# Side-chain changes in a minibinder against a nitrogen fixation protein

The target is a nitrogen fixation protein from Cytophagales.

Target sequence: MEKQKYVCPSATNSEGASLFGIVGNDGIVKFLPHLVPLDAELIRAGNNRGNPEARFRYTNTCAENGCRQWTGEKCGVVDKVLNFESQVQEAKAQNCPIMNDCRWYAQDGKRACKVCPLVIADMI

Starting binder sequence: NLYEETFKAFLEALGVSESEISEELFRKAMRNYRLAWEYMSAEDWKKILRIALDYPVENFSSPAEFVEFLFNKMYEIAEKEKEKRRRLNQ

A model of the two together, with the target as the first chain:
């Protein structure tokens, strides 16, 4: 039986990714109702104004040991966020389009979801 | 509400602050965004995002012109899908 492939909810603006969120001016990610698959032209357009990961939220396959956030056994981002923020404010609940396949949700359940919209890629 | 929060975030991500457009245009664009939220497919959102990023606000005479351009396209796409569903549900 093949192991389930999980997705990262904070991926980069690159091939294979889908855009699913927008970073508000309050620094909190707001989810779109759909995954928007990227193509080369949309990737280029996102890069034109610099730092697309600070303006949009992307998902792509979790690279596991191919990702610098992988601790050897798990993705370390949720723990890192909680360690940086001694009194992390919880985000309002949102309908997440990738919850069932999400690496962070698989690891930490709704505890991950409460901080996920607060993660900004250039802060980790 | 969630529509308004996401709508404001969408404008900001595209380089438009709420203060750069009139209240009337803001509410009109938000209504079109609400229709897009409900009726547009993932492929439709891809088209809109692609347009918004290829023809950024700096290409227009004003932020208002950009907002009218983009959100009228959203309206056209969303209204067509809404009418299609209404006819199929008769």
């Amino acid at each position: 039986m093949e192991k389930q492939k999980y997705v990262c909810p904070s991926a980069t603006n690159s091939e294979g990714a889908s855009l699913f969120g927008i970073v508000g001016n309050d620094g909190i990610v707001k989810f779109l109702p759909h995954l928007v698959p990227l193509d080369a032209e949309l990737i280029r357009a996102g890069n034109n104004r610099g730092n697309p990961e600070a303006r949009f939220r992307y998902t792509n396959t979790c690279a596991e040991n191919g990702c610098r956030q992988w601790t050897g056994e798990k993705c370390g981002v949720v723990d890192k966020v909680l360690n940086f923020e001694s009194q992390v404010q919880e985000a309002k609940a949102q309908n997440c389009p990738i919850m069932n396949d999400c690496r962070w949700y698989a690891q930490d359940g709704k505890r991950a979801c409460k901080v996920c919209p607060l993660v900004i890629a250039d802060m980790i | 509400n969630l529509y308004e929060e996401t709508f404001k975030a969408f404008l900001e991500a595209l380089g438009v602050s709420e203060s750069e457009i009139s209240e009337e245009l803001f509410r009109k664009a938000m209504r079109n965004y609400r229709l897009a939220w409900e009726y547009m497919s993932a492929e439709d959102w891809k088209k809109i995002l692609r347009i918004a990023l290829d023809y950024p606000v700096e290409n227009f005479s004003s932020p208002a012109e950009f907002v009218e351009f983009l959100f009228n396209k959203m309206y056209e796409i969303a209204e067509k899908e809404k009418e299609k569903r209404r006819r199929l549900n008769q």

Every structure and binding effect described here is computed rather than measured.

## Round 1

How do the binder changes Ser41Thr + Ala42Asp affect the predicted favourability of binding?

It drops sharply. In the starting design, loop residue Ser41 grazes target His34, and Ala42 in helix 3 rests against it. The variant has no reliable docked position. Putting a charge where a methyl group fitted may be costly.

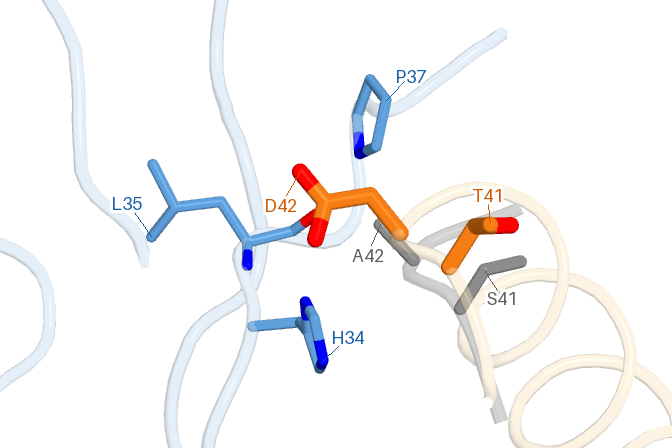
Ser41Thr + Ala42Asp near target His34, Leu35 and Pro37, with old side chains gray, new ones orange and target residues blue. Here and below, any dashes link polar atoms that lie close in one sampled model; the text follows the consensus of the predictions, so the two can differ.

## Round 2

What is the expected binding outcome of Met40Leu + Ala42Leu?

Probably diminished binding. Loop residue Met40 hydrogen-bonds through its backbone to target His34, beside Ala42, but the variant cannot be placed with confidence. Leucine keeps that backbone, so crowding at position 42 is a plausible cause.

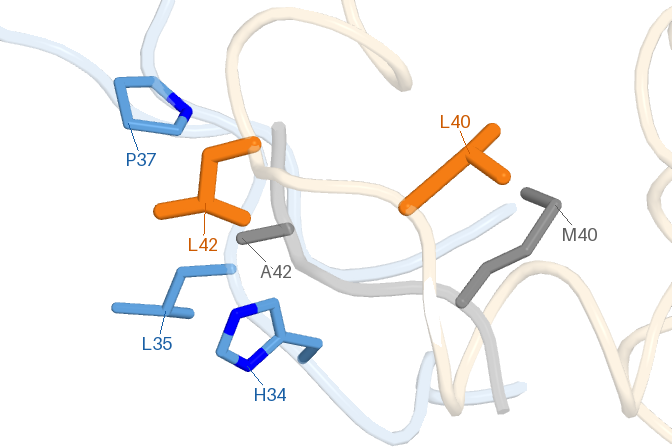
Met40Leu + Ala42Leu near target His34, Leu35 and Pro37.

## Round 3

A colleague thinks Ser41Thr + Leu49Ile binds more poorly than the starting design. Do the predictions agree?

No, predicted binding is stronger, and this variant becomes the parent, the design that further changes build on. Thr41 still only brushes target His34. In helix 3, Leu49 touches target Leu19 and Val36, while Ile49 keeps only Leu19, so the contacts do not explain the gain. Tolerance of Thr41 does point to Asp42 as the problem in round 1.

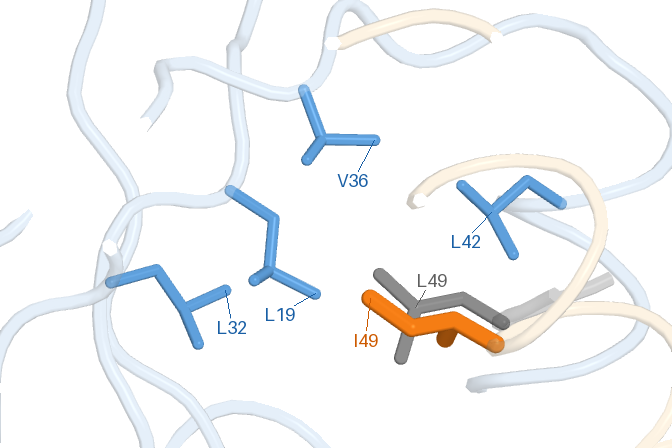
Leu49Ile near target Leu19, Leu32, Val36 and Leu42.

## Round 4

Which direction does predicted binding move with Lys46Arg + Asp54Phe?

Downward. Arg46 retains the lysine's contact with target Val36 and salt bridge to Asp39, and adds Pro37. Further along helix 3, Asp54 hardly reaches target Ala45, whereas Phe54 lies against Ala45 and Glu41. The added contacts bring no benefit, perhaps because the greasy ring remains partly exposed.

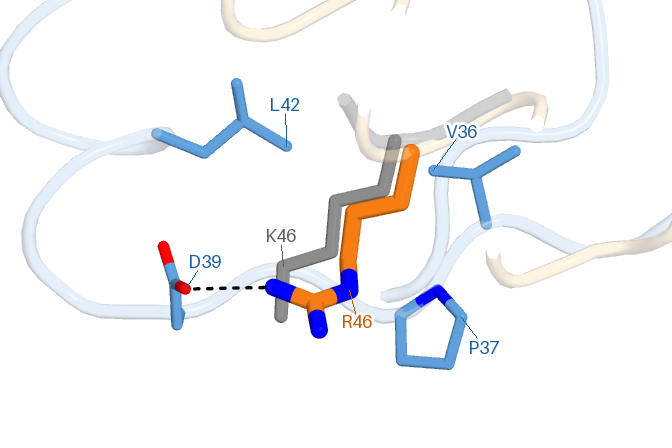
Lys46Arg near target Val36, Pro37, Asp39 and Leu42.

## Round 5

Is Trp37Glu + Arg50Ile likely to strengthen binding?

No, it probably weakens it greatly. Trp37 in helix 2 covers target Leu32 and Pro33; glutamate reaches only Pro33. Ile50 in helix 3 touches target Glu41 and Leu42 but gives up the arginine's salt bridge to Glu41. Either lost hydrophobic cover or lost charge pairing could be responsible.

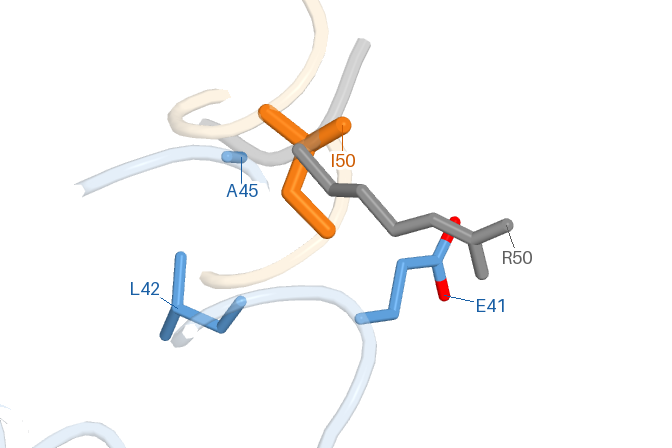
Arg50Ile near target Glu41, Leu42 and Ala45.

## Round 6

Does the Glu12Lys + Leu53Phe variant lose predicted affinity?

Yes, a great deal. In the parent, Glu12 in helix 1 hydrogen-bonds to the backbone of target Asn25, and Leu53 in helix 3 sits on target Ala45. No dependable complex emerges for the variant. Lysine cannot accept a hydrogen bond as glutamate does, and phenylalanine may be too bulky.

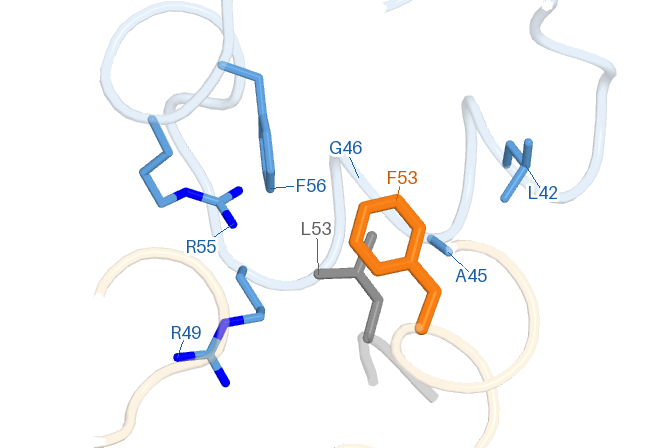
Leu53Phe near target Leu42, Ala45, Gly46 and Phe56.

## Round 7

How is the computed favourability of binding affected by Ser17Glu + Glu81Ala?

It rises substantially, making this the new parent. Loop residue Ser17 has no lasting target contact, but the longer Glu17 hydrogen-bonds to target Asn25. The backbone of binder Leu14 also gains a hydrogen bond to target Arg49. Position 81 in helix 4 makes no steady contact either way, so Glu17 is the likelier contributor, though it is not tested alone.

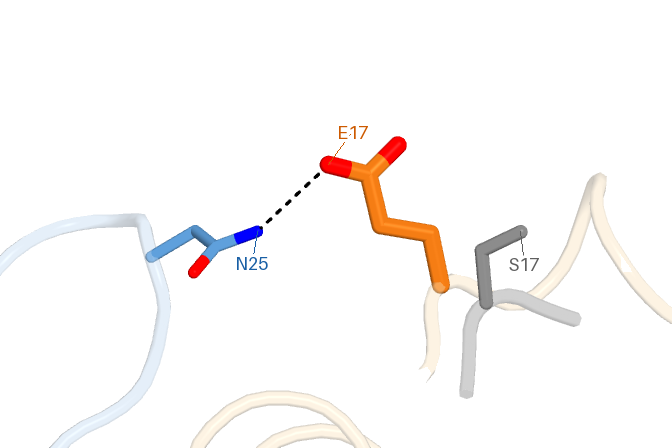
Ser17Glu near target Asn25.

## Round 8

What binding outcome is expected from Glu5Val + Leu53Lys?

Probably much weaker binding, with no trustworthy placement on the target. Valine cannot reproduce the salt bridge from Glu5 in helix 1 to target Lys92. Lysine brings a charge to where Leu53 meets target Ala45 and Phe56, a nonpolar patch likely to suit it poorly.

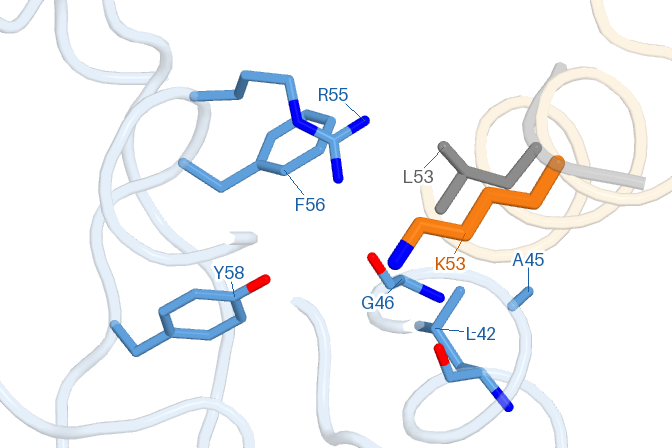
Leu53Lys, laid onto the parent's pose, near target Leu42, Ala45 and Phe56.

## Round 9

Is a colleague right to expect Met40Phe + Leu53Val to bind more poorly than the parent?

Yes, predicted binding is far poorer. Phe40 preserves the backbone hydrogen bond to target His34. The shorter Val53 still touches target Ala45 but no longer Phe56, and the binder's Leu14 and Ile49 lose their holds on target Arg49 and Leu19. Position 53 may need leucine's reach.

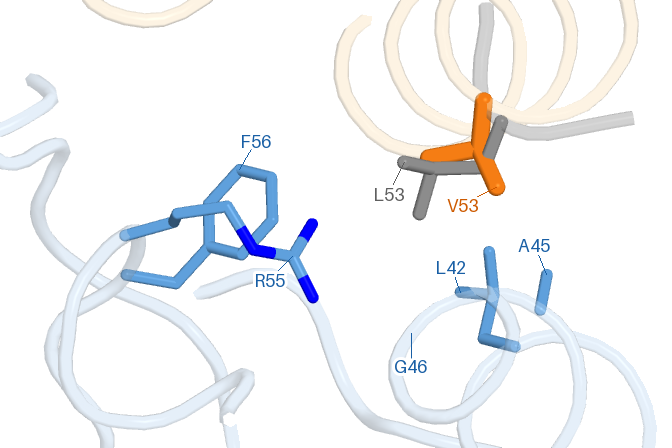
Leu53Val near target Leu42, Ala45 and Phe56.

## Round 10

Which way does modelled binding move when Glu12Lys + Leu53Phe is made on the current parent?

Steeply downward, as in round 6. Lys12 touches target Asn25 without the hydrogen bond. Phe53 adds target Gly46 to Ala45 and Phe56, but binder Ile49 comes away from target Leu19. The larger ring may displace its neighbours, although its effect cannot be separated from the lysine's.

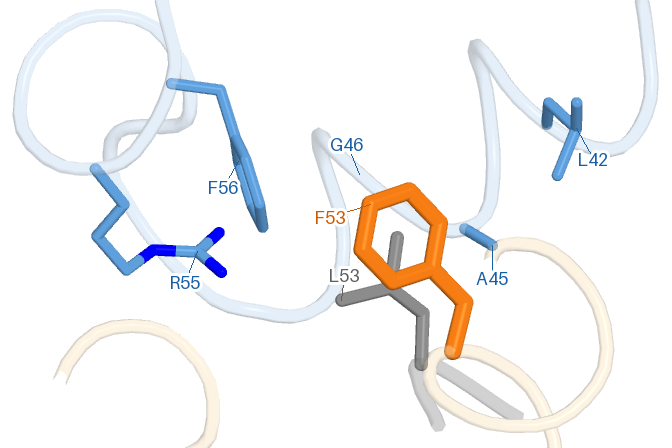
Leu53Phe near target Ala45, Gly46, Arg55 and Phe56.

## Round 11

Is Ala9Pro + Lys46Gln likely to strengthen binding?

Yes, likely, and both changes are carried forward. Pro9 in helix 1 leans on target Lys30, as alanine does. Gln46 stays against target Val36 and trades the salt bridge with Asp39 for a hydrogen bond to the backbone of Pro37. A neutral amide may suit this spot because it costs less to desolvate than a charge.

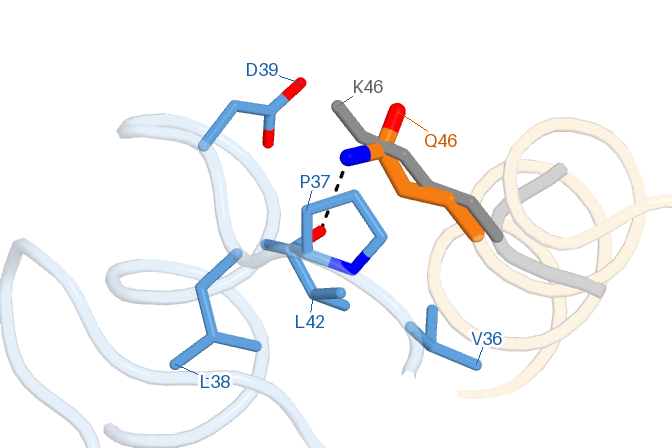
Lys46Gln near target Val36, Pro37 and Asp39.

## Round 12

Does Leu14Arg + Ala42Asn cost the binder predicted affinity?

Yes, heavily, and the docking becomes uncertain. Leu14 in helix 1 only skims target Phe56, so arginine might instead disturb the binder's own packing. Asparagine, like aspartate and leucine before it, enlarges Ala42 against target His34, consistent with there being little room.

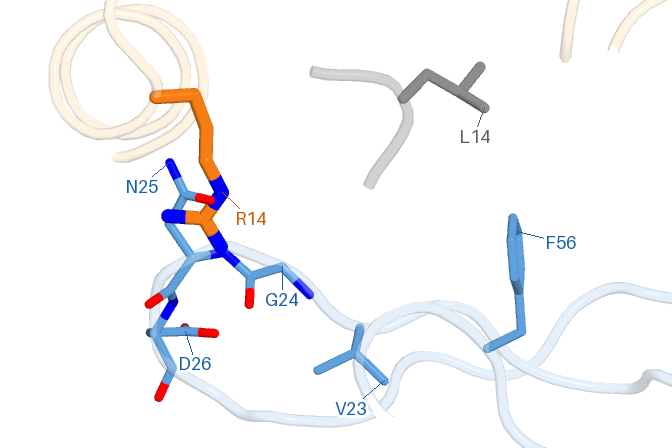
Leu14Arg, laid onto the parent's pose, near target Val23, Asn25 and Phe56.

## Round 13

What happens to the predicted favourability of binding with Thr6Ile + Glu12Lys?

It falls a long way, leaving no convincing bound arrangement. In the parent's helix 1, Thr6 touches target Lys30, while Glu12 lies along target Gly24 and Asn25 and bonds to the latter's backbone. Lys12 now accompanies a loss without Phe53, which strengthens the case against it, though Ile6 may contribute.

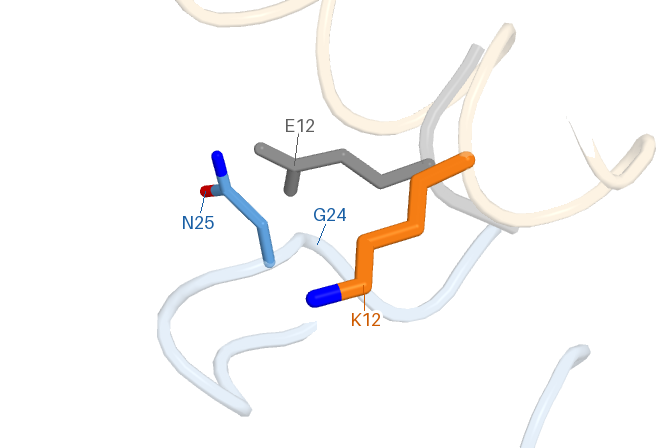
Glu12Lys near target Gly24 and Asn25.

## Round 14

What is the expected effect of Glu5Asn + Arg50Pro on binding?

Probably a severe loss, with no well-defined complex. Asparagine lacks the charge that pairs Glu5 with target Lys92. Arg50 lies against target Glu41 and Leu42, and a proline here may distort helix 3, which carries much of the interface.

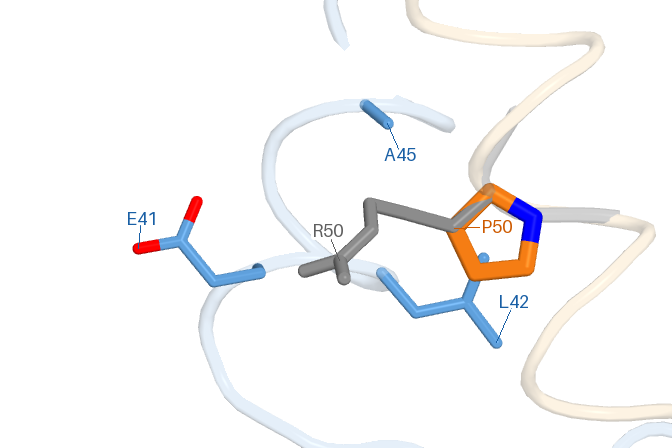
Arg50Pro, laid onto the parent's pose, near target Glu41, Leu42 and Ala45.

## Round 15

A colleague suspects that Trp37Tyr + Trp45Gln binds more poorly than the parent. Is that the prediction?

Yes, by a wide margin. Tyr37 keeps target Pro33 but loses Leu32. In helix 3, Trp45 spans target Pro33 and His34; Gln45 hydrogen-bonds to His34 but leaves Pro33. Binder Glu5 also loses its salt bridge. One new polar bond apparently cannot replace two broad tryptophan rings.

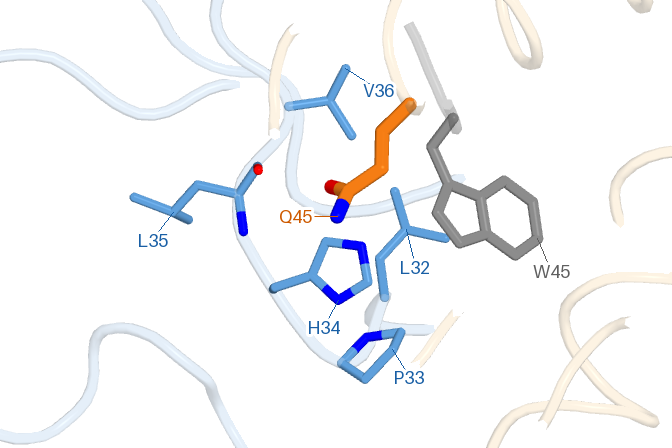
Trp45Gln near target Leu32, Pro33 and His34.

## Round 16

In which direction does predicted binding move with Glu18Lys + Arg34Lys?

It stays about flat, and the parent is retained. Neither loop position 18 nor position 34 in helix 2 touches the target steadily, before or after. That probably explains why even a charge reversal passes with little effect.

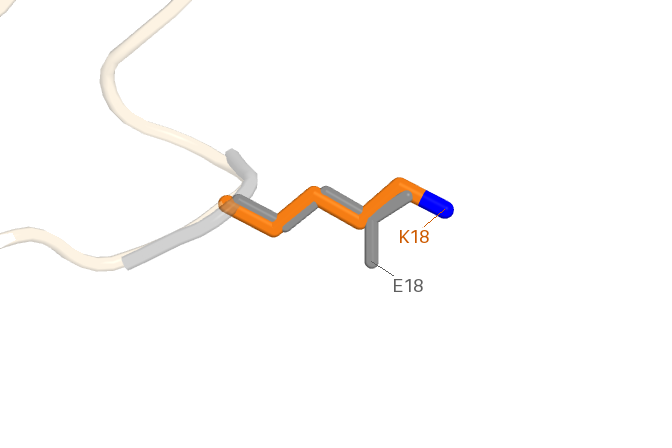
Glu18Lys, with no target residue close enough to be drawn.

## Round 17

Is Thr6Ser + Pro9Ala likely to strengthen binding?

No, it is probably neutral, so the parent stands. Ser6 has only glancing contact with target Lys30, Phe31 and Leu32, where threonine rests on Lys30. Ala9 keeps Lys30 and adds target Ile22. Proline thus seems dispensable, hinting that Gln46 drove the gain in round 11.

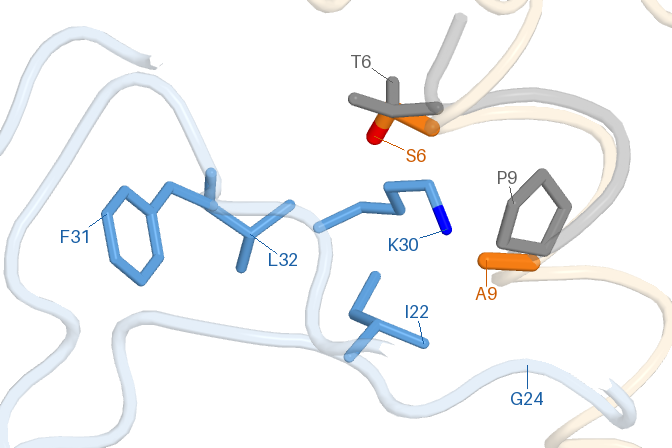
Thr6Ser + Pro9Ala near target Ile22, Lys30, Phe31 and Leu32.

## Round 18

Is predicted affinity lost with Glu12Leu + Met40Leu?

Yes, much of it. Leu12 touches target Asn25 but loses Gly24 and the hydrogen bond, and binder Glu17 loses its bond to Asn25 too. Leu40 keeps the backbone bond to target His34, yet binder Ala42 and Trp45 part from target His34 and Pro33, respectively. Either change could be loosening the interface.

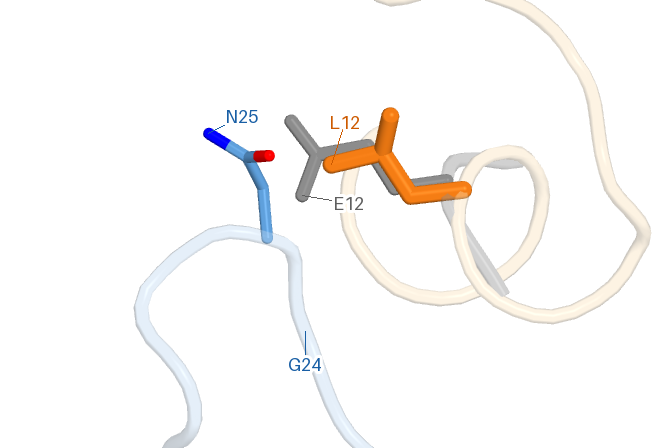
Glu12Leu near target Gly24 and Asn25.

## Round 19

How does Glu5Trp + Tyr33Val affect the modelled favourability of binding?

It declines markedly. Trp5 spreads over target Lys30, Lys92 and Gln94 but forfeits the salt bridge, and binder Thr6 loses target Lys30. In helix 2, Val33 lacks tyrosine's faint contact with target Leu32. As with valine and asparagine at position 5, the missing negative charge may matter.

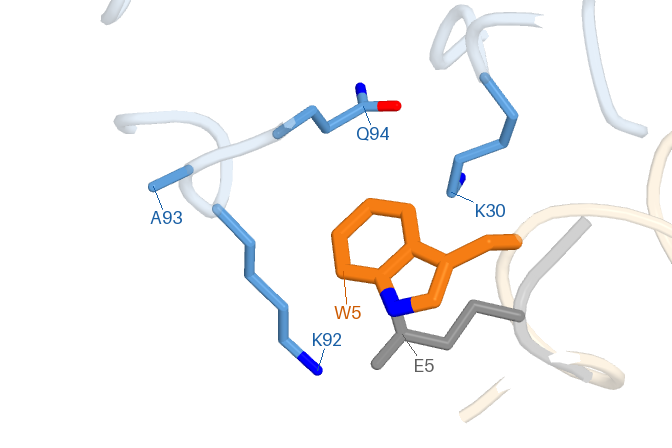
Glu5Trp near target Lys30, Lys92 and Gln94.

## What this target wants from a binder

The best design is the parent from round 11, carrying Ala9Pro + Ser17Glu + Ser41Thr + Lys46Gln + Leu49Ile + Glu81Ala. It is predicted to bind far better than the starting design, with a confidently modelled interface.

Final binder sequence: NLYEETFKPFLEALGVEESEISEELFRKAMRNYRLAWEYMTAEDWQKIIRIALDYPVENFSSPAEFVEFLFNKMYEIAEKAKEKRRRLNQ

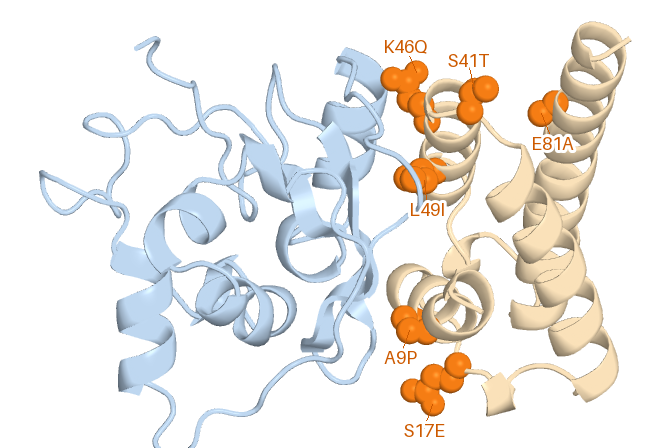
The final complex, with the target pale blue, the binder pale orange and side chains that differ from the start as orange spheres.

Because the changes come in pairs, preferences at single positions are inferences. The predictions favor binder tryptophans at 37 and 45 over the target's Leu32–His34 stretch, with a small Ala42 and the Met40 backbone against His34. They favor medium aliphatic side chains on the nonpolar patches: Ile49 on target Leu19, and Leu53 on target Ala45 and Phe56.

Among polar contacts, they favor Glu12 and Glu17 at target Asn25, Glu5 at target Lys92, Gln46 at the backbone of target Pro37, and Arg50 beside target Glu41. Binder Phe10 on target Ile22 and Glu58 paired with target Arg49 also contribute contacts but are never varied.

The predictions argue against enlarging position 42, resizing or charging 53, replacing the tryptophans, removing the acids at 5 and 12, or putting proline within helix 3. Extra bulk that merely touches more of the target brings no predicted gain here.